The target is a lipid/polyisoprenoid-binding YceI-like domain-containing protein from Flavobacteriales.

Target sequence, possibly a single domain: MKKIILSLFCLLTISTLKAQEYSINSEKSIVEFNYVSEDAVGTINGVKGTIKFDPSDLSKSYFEGRANISTINTGNKTRDAHLNAPDYFDTEKYPEIIFKSESLSLVNEEYVMKGKMTIKDISNDEEITFKFDKGVFLGKCVVYSNDYKIKTQKNRDDSKILIKISVPIL

Starting nanobody, numbered sequentially like the target: EVQLVESGGGVVQPGGSLRLSCVASRITIGVDTMAWYRQTPGNQRDWLATITDRGTTKYADSVKGRFTVSRDNAKNTVYLQMNSLRPEDTALYYCRDEWFGYWGQGTLVTVSS

In silico complex, binder last:
Amino acid sequence: MKKIILSLFCLLTISTLKAQEYSINSEKSIVEFNYVSEDAVGTINGVKGTIKFDPSDLSKSYFEGRANISTINTGNKTRDAHLNAPDYFDTEKYPEIIFKSESLSLVNEEYVMKGKMTIKDISNDEEITFKFDKGVFLGKCVVYSNDYKIKTQKNRDDSKILIKISVPIL
Amino acid sequence: EVQLVESGGGVVQPGGSLRLSCVASRITIGVDTMAWYRQTPGNQRDWLATITDRGTTKYADSVKGRFTVSRDNAKNTVYLQMNSLRPEDTALYYCRDEWFGYWGQGTLVTVSS
Repeated sequence: MKKIILSLFCLLTISTLKAQEYSINSEKSIVEFNYVSEDAVGTINGVKGTIKFDPSDLSKSYFEGRANISTINTGNKTRDAHLNAPDYFDTEKYPEIIFKSESLSLVNEEYVMKGKMTIKDISNDEEITFKFDKGVFLGKCVVYSNDYKIKTQKNRDDSKILIKISVPIL
Repeated sequence: EVQLVESGGGVVQPGGSLRLSCVASRITIGVDTMAWYRQTPGNQRDWLATITDRGTTKYADSVKGRFTVSRDNAKNTVYLQMNSLRPEDTALYYCRDEWFGYWGQGTLVTVSS
């Protein structure tokens, strides 16, 4: 009886691994960006959201992240103020950049999540590659400001923004 | 602000050694391939060494066997150990976050007899 119960319990625990729901350390989270053509490097702080991550069954995983654009810091206070203005991010009306995952996969030992990124009133499909290492979700993403009609460039490739995301858990 | 800061440069005699450090501030380098370059006046920056986020290294033929790149992700730091230095190694040395496309400020190495 005890042997059978223990064996069944072990099989159940192996076959029913569940997504770990993580609490985000918002205060230590950071989004780092490089707007390549402009040589504009900066940060956005205070990522909030939901992380459910099941590495044994990625279909049970869900990531939602929200970054408060008003925390943007390019090292230039005048530029930061303009970026918050209605002509740019209009942060009084649209205070957050939002990403919601739709699918996760494992490619070449890296996790790839596809989802919707919303900046102001425009949503686009975006892709974030990430690792989970020592209690930190570390992500990378490439977006184009032309795709969100913010500070558009003549050539879309000139609107490239390289993004790194660091989200420690509690 | 985001910074990559090289240090450890200086004046050394031929055959000597130096250890360069590249410390990152407000930029997380542990997920990126990092590289060392050097530049002499009037020339383009020459690639010297690469280290991936997983620790795989690659070297230019001119420094292979003399230079060793390493990283300490807990300290957000990349190193270049330079041994058997030659006068032609005199240059300004830069680290670079290869994915993020961001350069350090450079540290001067002078090898003189």

All structures and outcomes below were computed, and none was confirmed by experiment.

The first trial, T28P in CDR1, ranked far worse than the starting design. The binder's T28 had hydrogen-bonded through its backbone to target E32 and K164, and through its side chain to E32. The variant had no reliable pose to inspect, but proline lacks both a backbone NH and a hydroxyl, so it probably could not maintain this pairing with the target's strands.

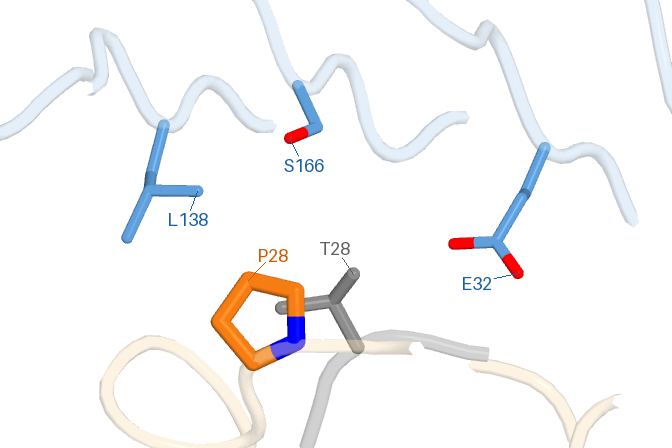
T28P near target E32, L138 and S166, with the old side chain in gray, the new one in orange and target residues in blue. Only one of the repeated predictions is pictured each time, with dashes for its possible hydrogen bonds; only those that persist from model to model count as bonds in the text.

D32K, also in CDR1, came out far behind in the prediction. The nanobody's D32 had formed salt bridges with target K140 and K164. The variant could not be placed with confidence, plausibly because the charge reversal turned attraction to these lysines into repulsion.

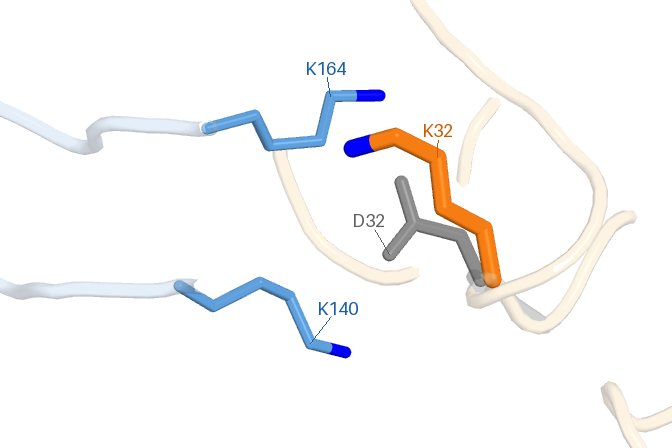
D32K laid onto the parent's pose, with target K140 and K164.

In CDR3, F100Y ranked far below the parent. F100 had rested against target E32, F33, N34, L162 and K164, with a backbone hydrogen bond to N34. Tyrosine adds only a hydroxyl, yet no dependable complex emerged. The site may have had no room for that group, or no partner to compensate for burying it.

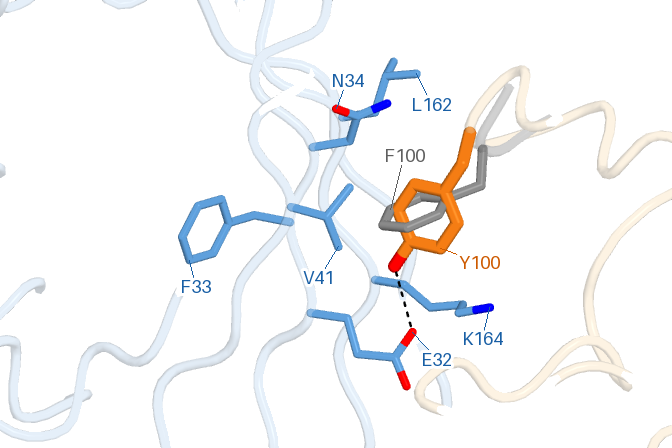
F100Y among target E32, F33, N34, L162 and K164.

The next trial, F100L, also ranked much worse, and its position on the target was uncertain. Leucine is hydrophobic but smaller than phenylalanine and branched, which suggested that the site depended on the shape of a broad, flat ring as well as on nonpolar character.

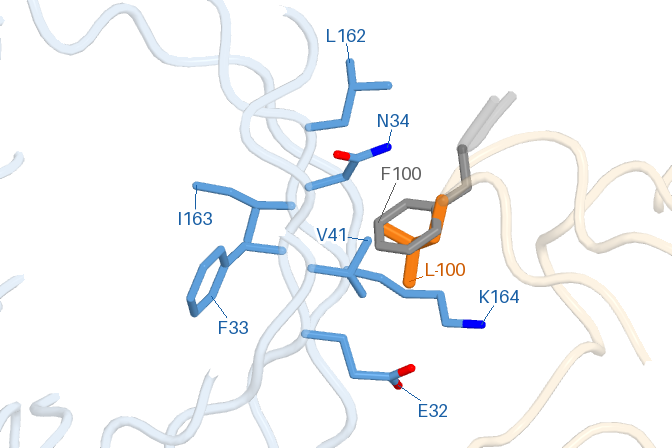
F100L beside target F33, N34, L162 and K164.

G101L, one residue further along CDR3, came out ahead in the prediction. Glycine had only grazed target N34, whereas leucine lay against V36 and L162. The gain probably came from covering nonpolar surface that glycine, with no side chain, had left open. This variant became the parent.

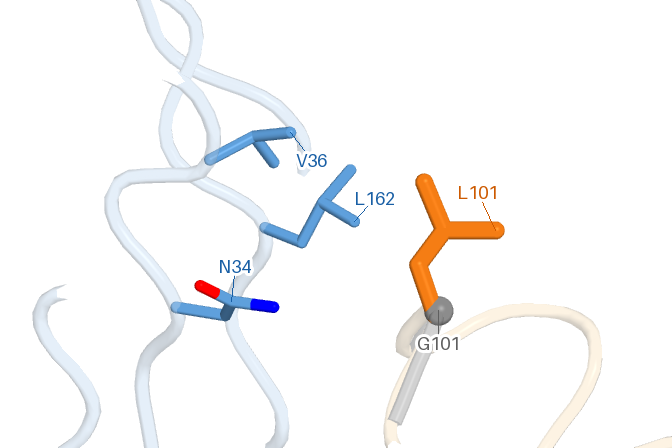
G101L with target N34, V36 and L162.

R26H/F100L ranked far worse than this new parent. In CDR1, R26 had hydrogen-bonded to target T43, while histidine merely brushed target I30 and E32. L100 kept the backbone bond to N34 and the packing on E32, F33 and L162, but no longer packed against N34 or K164. Elsewhere, binder I27 lost contact with K164, and binder W99 gained a hydrogen bond to the backbone of target I163. The thinner packing fitted the earlier F100L result, although R26H may have shared in the loss.

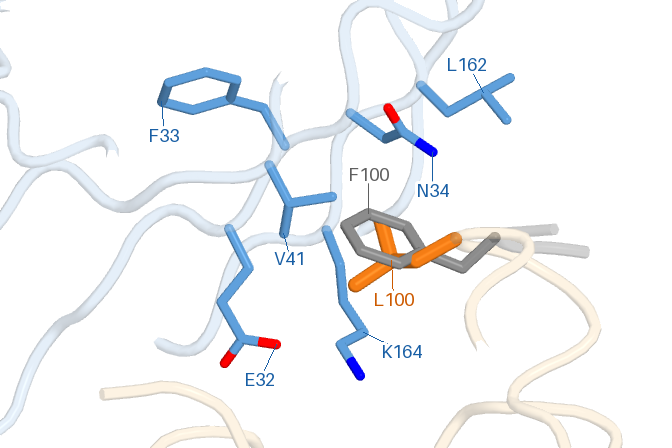
F100L in the R26H/F100L variant, with target E32, F33, N34, L162 and K164.

In CDR2, D53N fell far behind in the prediction. D53 had made a salt bridge with target K131 while sitting near the like-charged E110. Asparagine keeps roughly the same shape without the charge, and the variant found no well-supported pose. Attraction to K131 apparently mattered more than any repulsion from E110.

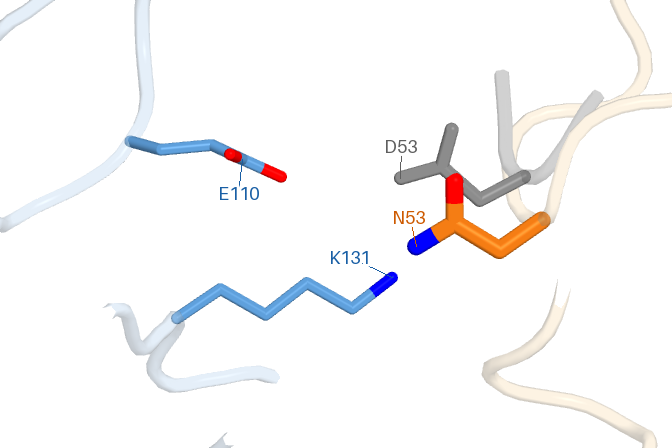
D53N near target E110 and K131.

F100H ranked far worse than the parent, again without a trustworthy placement. Histidine offers a flat ring, but a smaller and more polar one, which probably matched the surface around target F33 and L162 poorly. Together with the tyrosine result, this suggested that an aromatic ring alone was not enough.

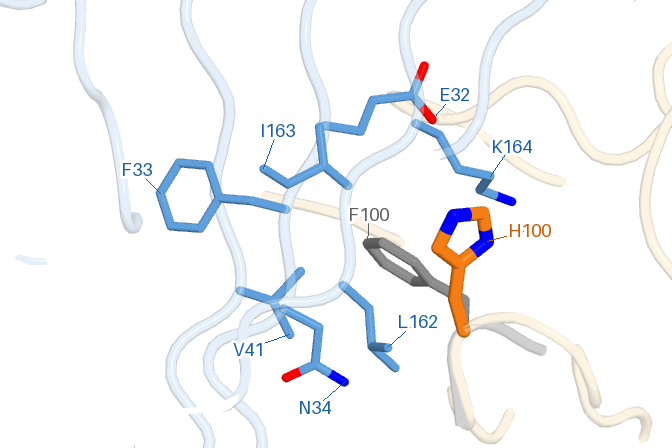
F100H superimposed on the parent's pose, with target F33, N34, L162 and K164.

T56S in CDR2 ranked about level with the parent and was not kept. Neither threonine nor serine touched the target consistently, so removing a methyl group here had little to disturb.

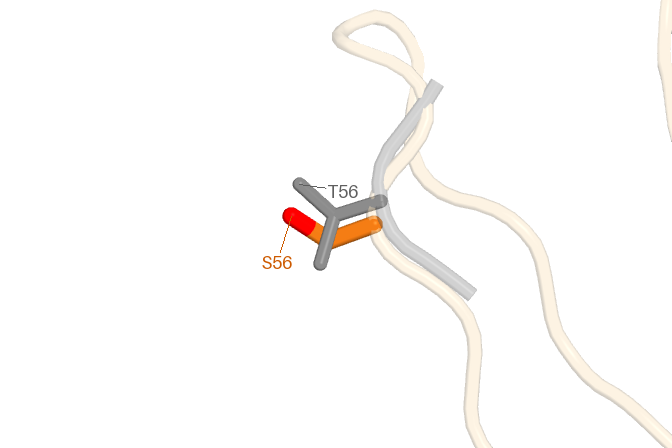
T56S, with no target residue close enough to be drawn.

With T28D in CDR1, the design came out behind in the prediction. Aspartate retained the backbone hydrogen bond to target K164 but lost the one to E32, while binder F100 picked up contact with target V41. A carboxylate close to the acidic E32 may have pushed the loop out of its pairing. Like proline, aspartate also lacks threonine's hydroxyl.

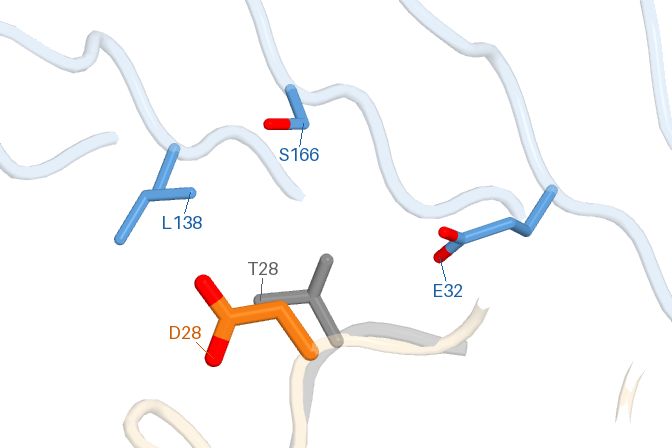
T28D beside target E32, L138 and S166.

R54P in CDR2 ranked much worse. The arginine had formed a salt bridge with target E109, whereas proline made only glancing contact with K131. Binder D53 was no longer close to E110, and W99 stopped packing on target I163. Either the missing charge or proline's constraint on the loop could have been responsible.

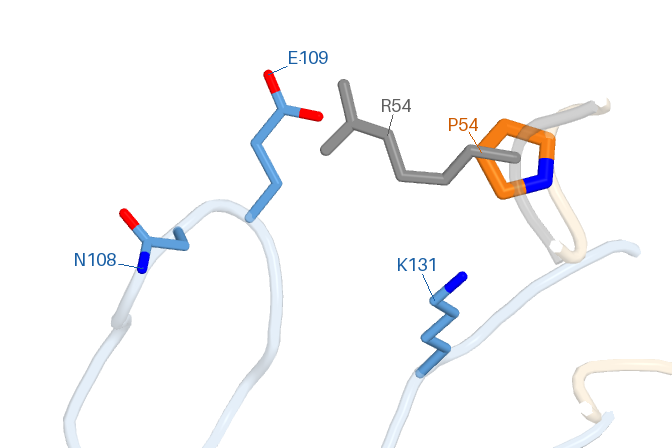
R54P with target N108, E109 and K131.

The trial of V31D/L101E came out ahead in the prediction. In CDR1, V31 had packed on target L138 and K140. Aspartate gave up the K140 packing but kept the L138 contact and the backbone hydrogen bond to K140, and it added a salt bridge with K131. In CDR3, E101 exchanged leucine's contact with V36 for a salt bridge with target K160, while still lying against L162.

Around these sites, binder Q3 replaced V2 against target V41, Y102 reached target D39, and W99 hydrogen-bonded to the I163 backbone. I27 left K164, and D53 was no longer near E110. Each new acid had found a lysine while preserving some packing, a likely reason for the gain, though neither mutation was tested alone. Both were carried forward in the new parent.

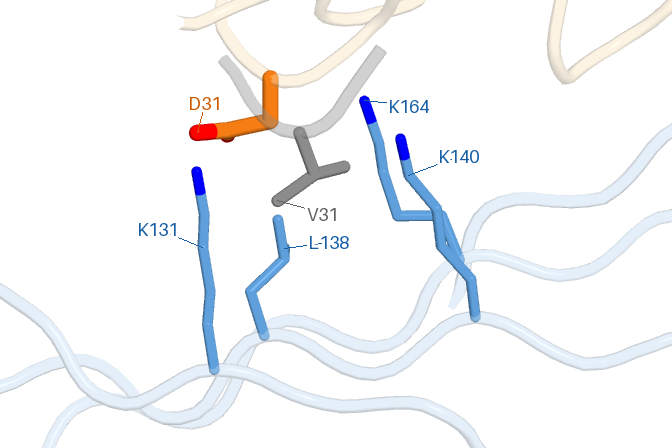
V31D in the V31D/L101E variant, with target K131, L138, K140 and K164.

D31F/E101G ranked far below that parent. F31 spread over target K131, L138, G139 and K140 and kept the backbone bond to K140, but it could not form a salt bridge. G101 made no lasting contact, giving up both K160 and L162. Binder V2 displaced Q3 at V41, W99 packed on L162, and R54 hydrogen-bonded to the backbone of target E109. These additions apparently did not make up for the lost charge pairs, although the cost could not be divided between the mutations.

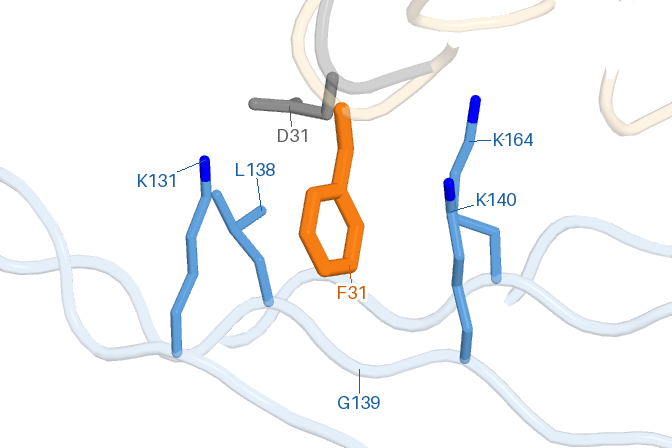
D31F in the D31F/E101G variant, with target K131, L138, G139 and K140.

R54G/E101G likewise came out far behind in the prediction. Neither glycine held on to the target, so the salt bridges to E109 and K160 disappeared, as did residue 101's packing on L162. Binder V2 again took the place of Q3, and Y102 lost target D39. The result was consistent with useful roles for both charged side chains, but it isolated neither, and added loop flexibility may have contributed.

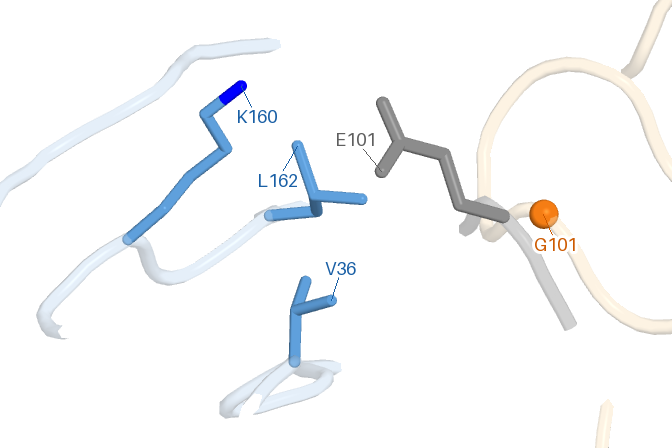
E101G in the R54G/E101G variant, with target V36, K160 and L162.

Y102I, at the end of CDR3, ranked better than the parent. Tyrosine had lain against target D39 and V41, whereas isoleucine kept V41 and touched N34 in place of D39. The compact, branched side chain may have fitted these strands more closely, although the exchange of contacts did not by itself explain the gain. The mutation was kept.

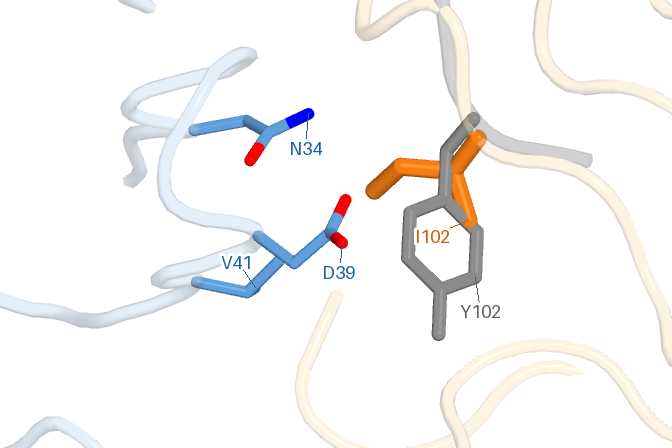
Y102I with target N34, D39 and V41.

The best design overall carried V31D/G101E/Y102I relative to the start. It ranked far better than the starting nanobody, and its interface was predicted with confidence.

Final sequence: EVQLVESGGGVVQPGGSLRLSCVASRITIGDDTMAWYRQTPGNQRDWLATITDRGTTKYADSVKGRFTVSRDNAKNTVYLQMNSLRPEDTALYYCRDEWFEIWGQGTLVTVSS

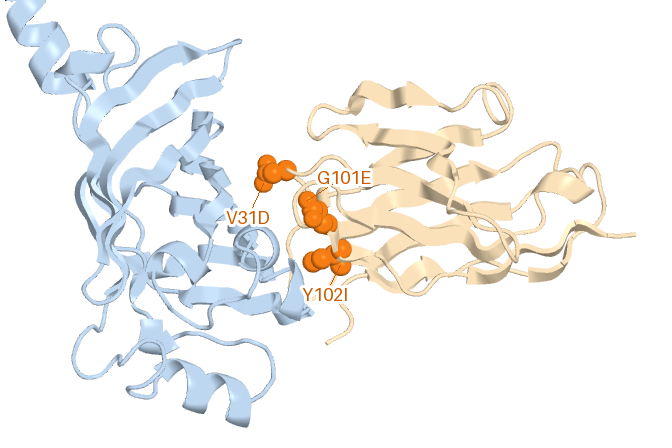
The whole final complex, with the target in pale blue, the binder in pale orange and the side chains that differ from the start as orange spheres.

For this target, the predictions favored acidic side chains facing its lysines, around a closely fitted hydrophobic contact. Binder D32 paired with target K140 and K164, D31 and D53 with K131, and E101 with K160. Single mutations supported the charges at 32 and 53, while the acids at 31 and 101 were supported as a pair. At the hydrophobic contact, phenylalanine was preferred at binder position 100, against target F33, L162 and their neighbors. W99 packed beside it on target K140, C141, V142 and I163, but was never varied.

The predictions also favored threonine at binder position 28, hydrogen-bonded to target E32 and K164, a side chain at 101 long enough to reach L162, and isoleucine over tyrosine at 102. Arginine was the best residue tried at 54, although its salt bridge to E109 was not among the final design's contacts. Position 56 tolerated serine. The changes to avoid, on this computed evidence, were reversing the charge at 32, neutralizing 53, placing proline at 28 or 54, putting an acid at 28 near target E32, returning 101 to glycine, and replacing F100 with tyrosine, leucine or histidine.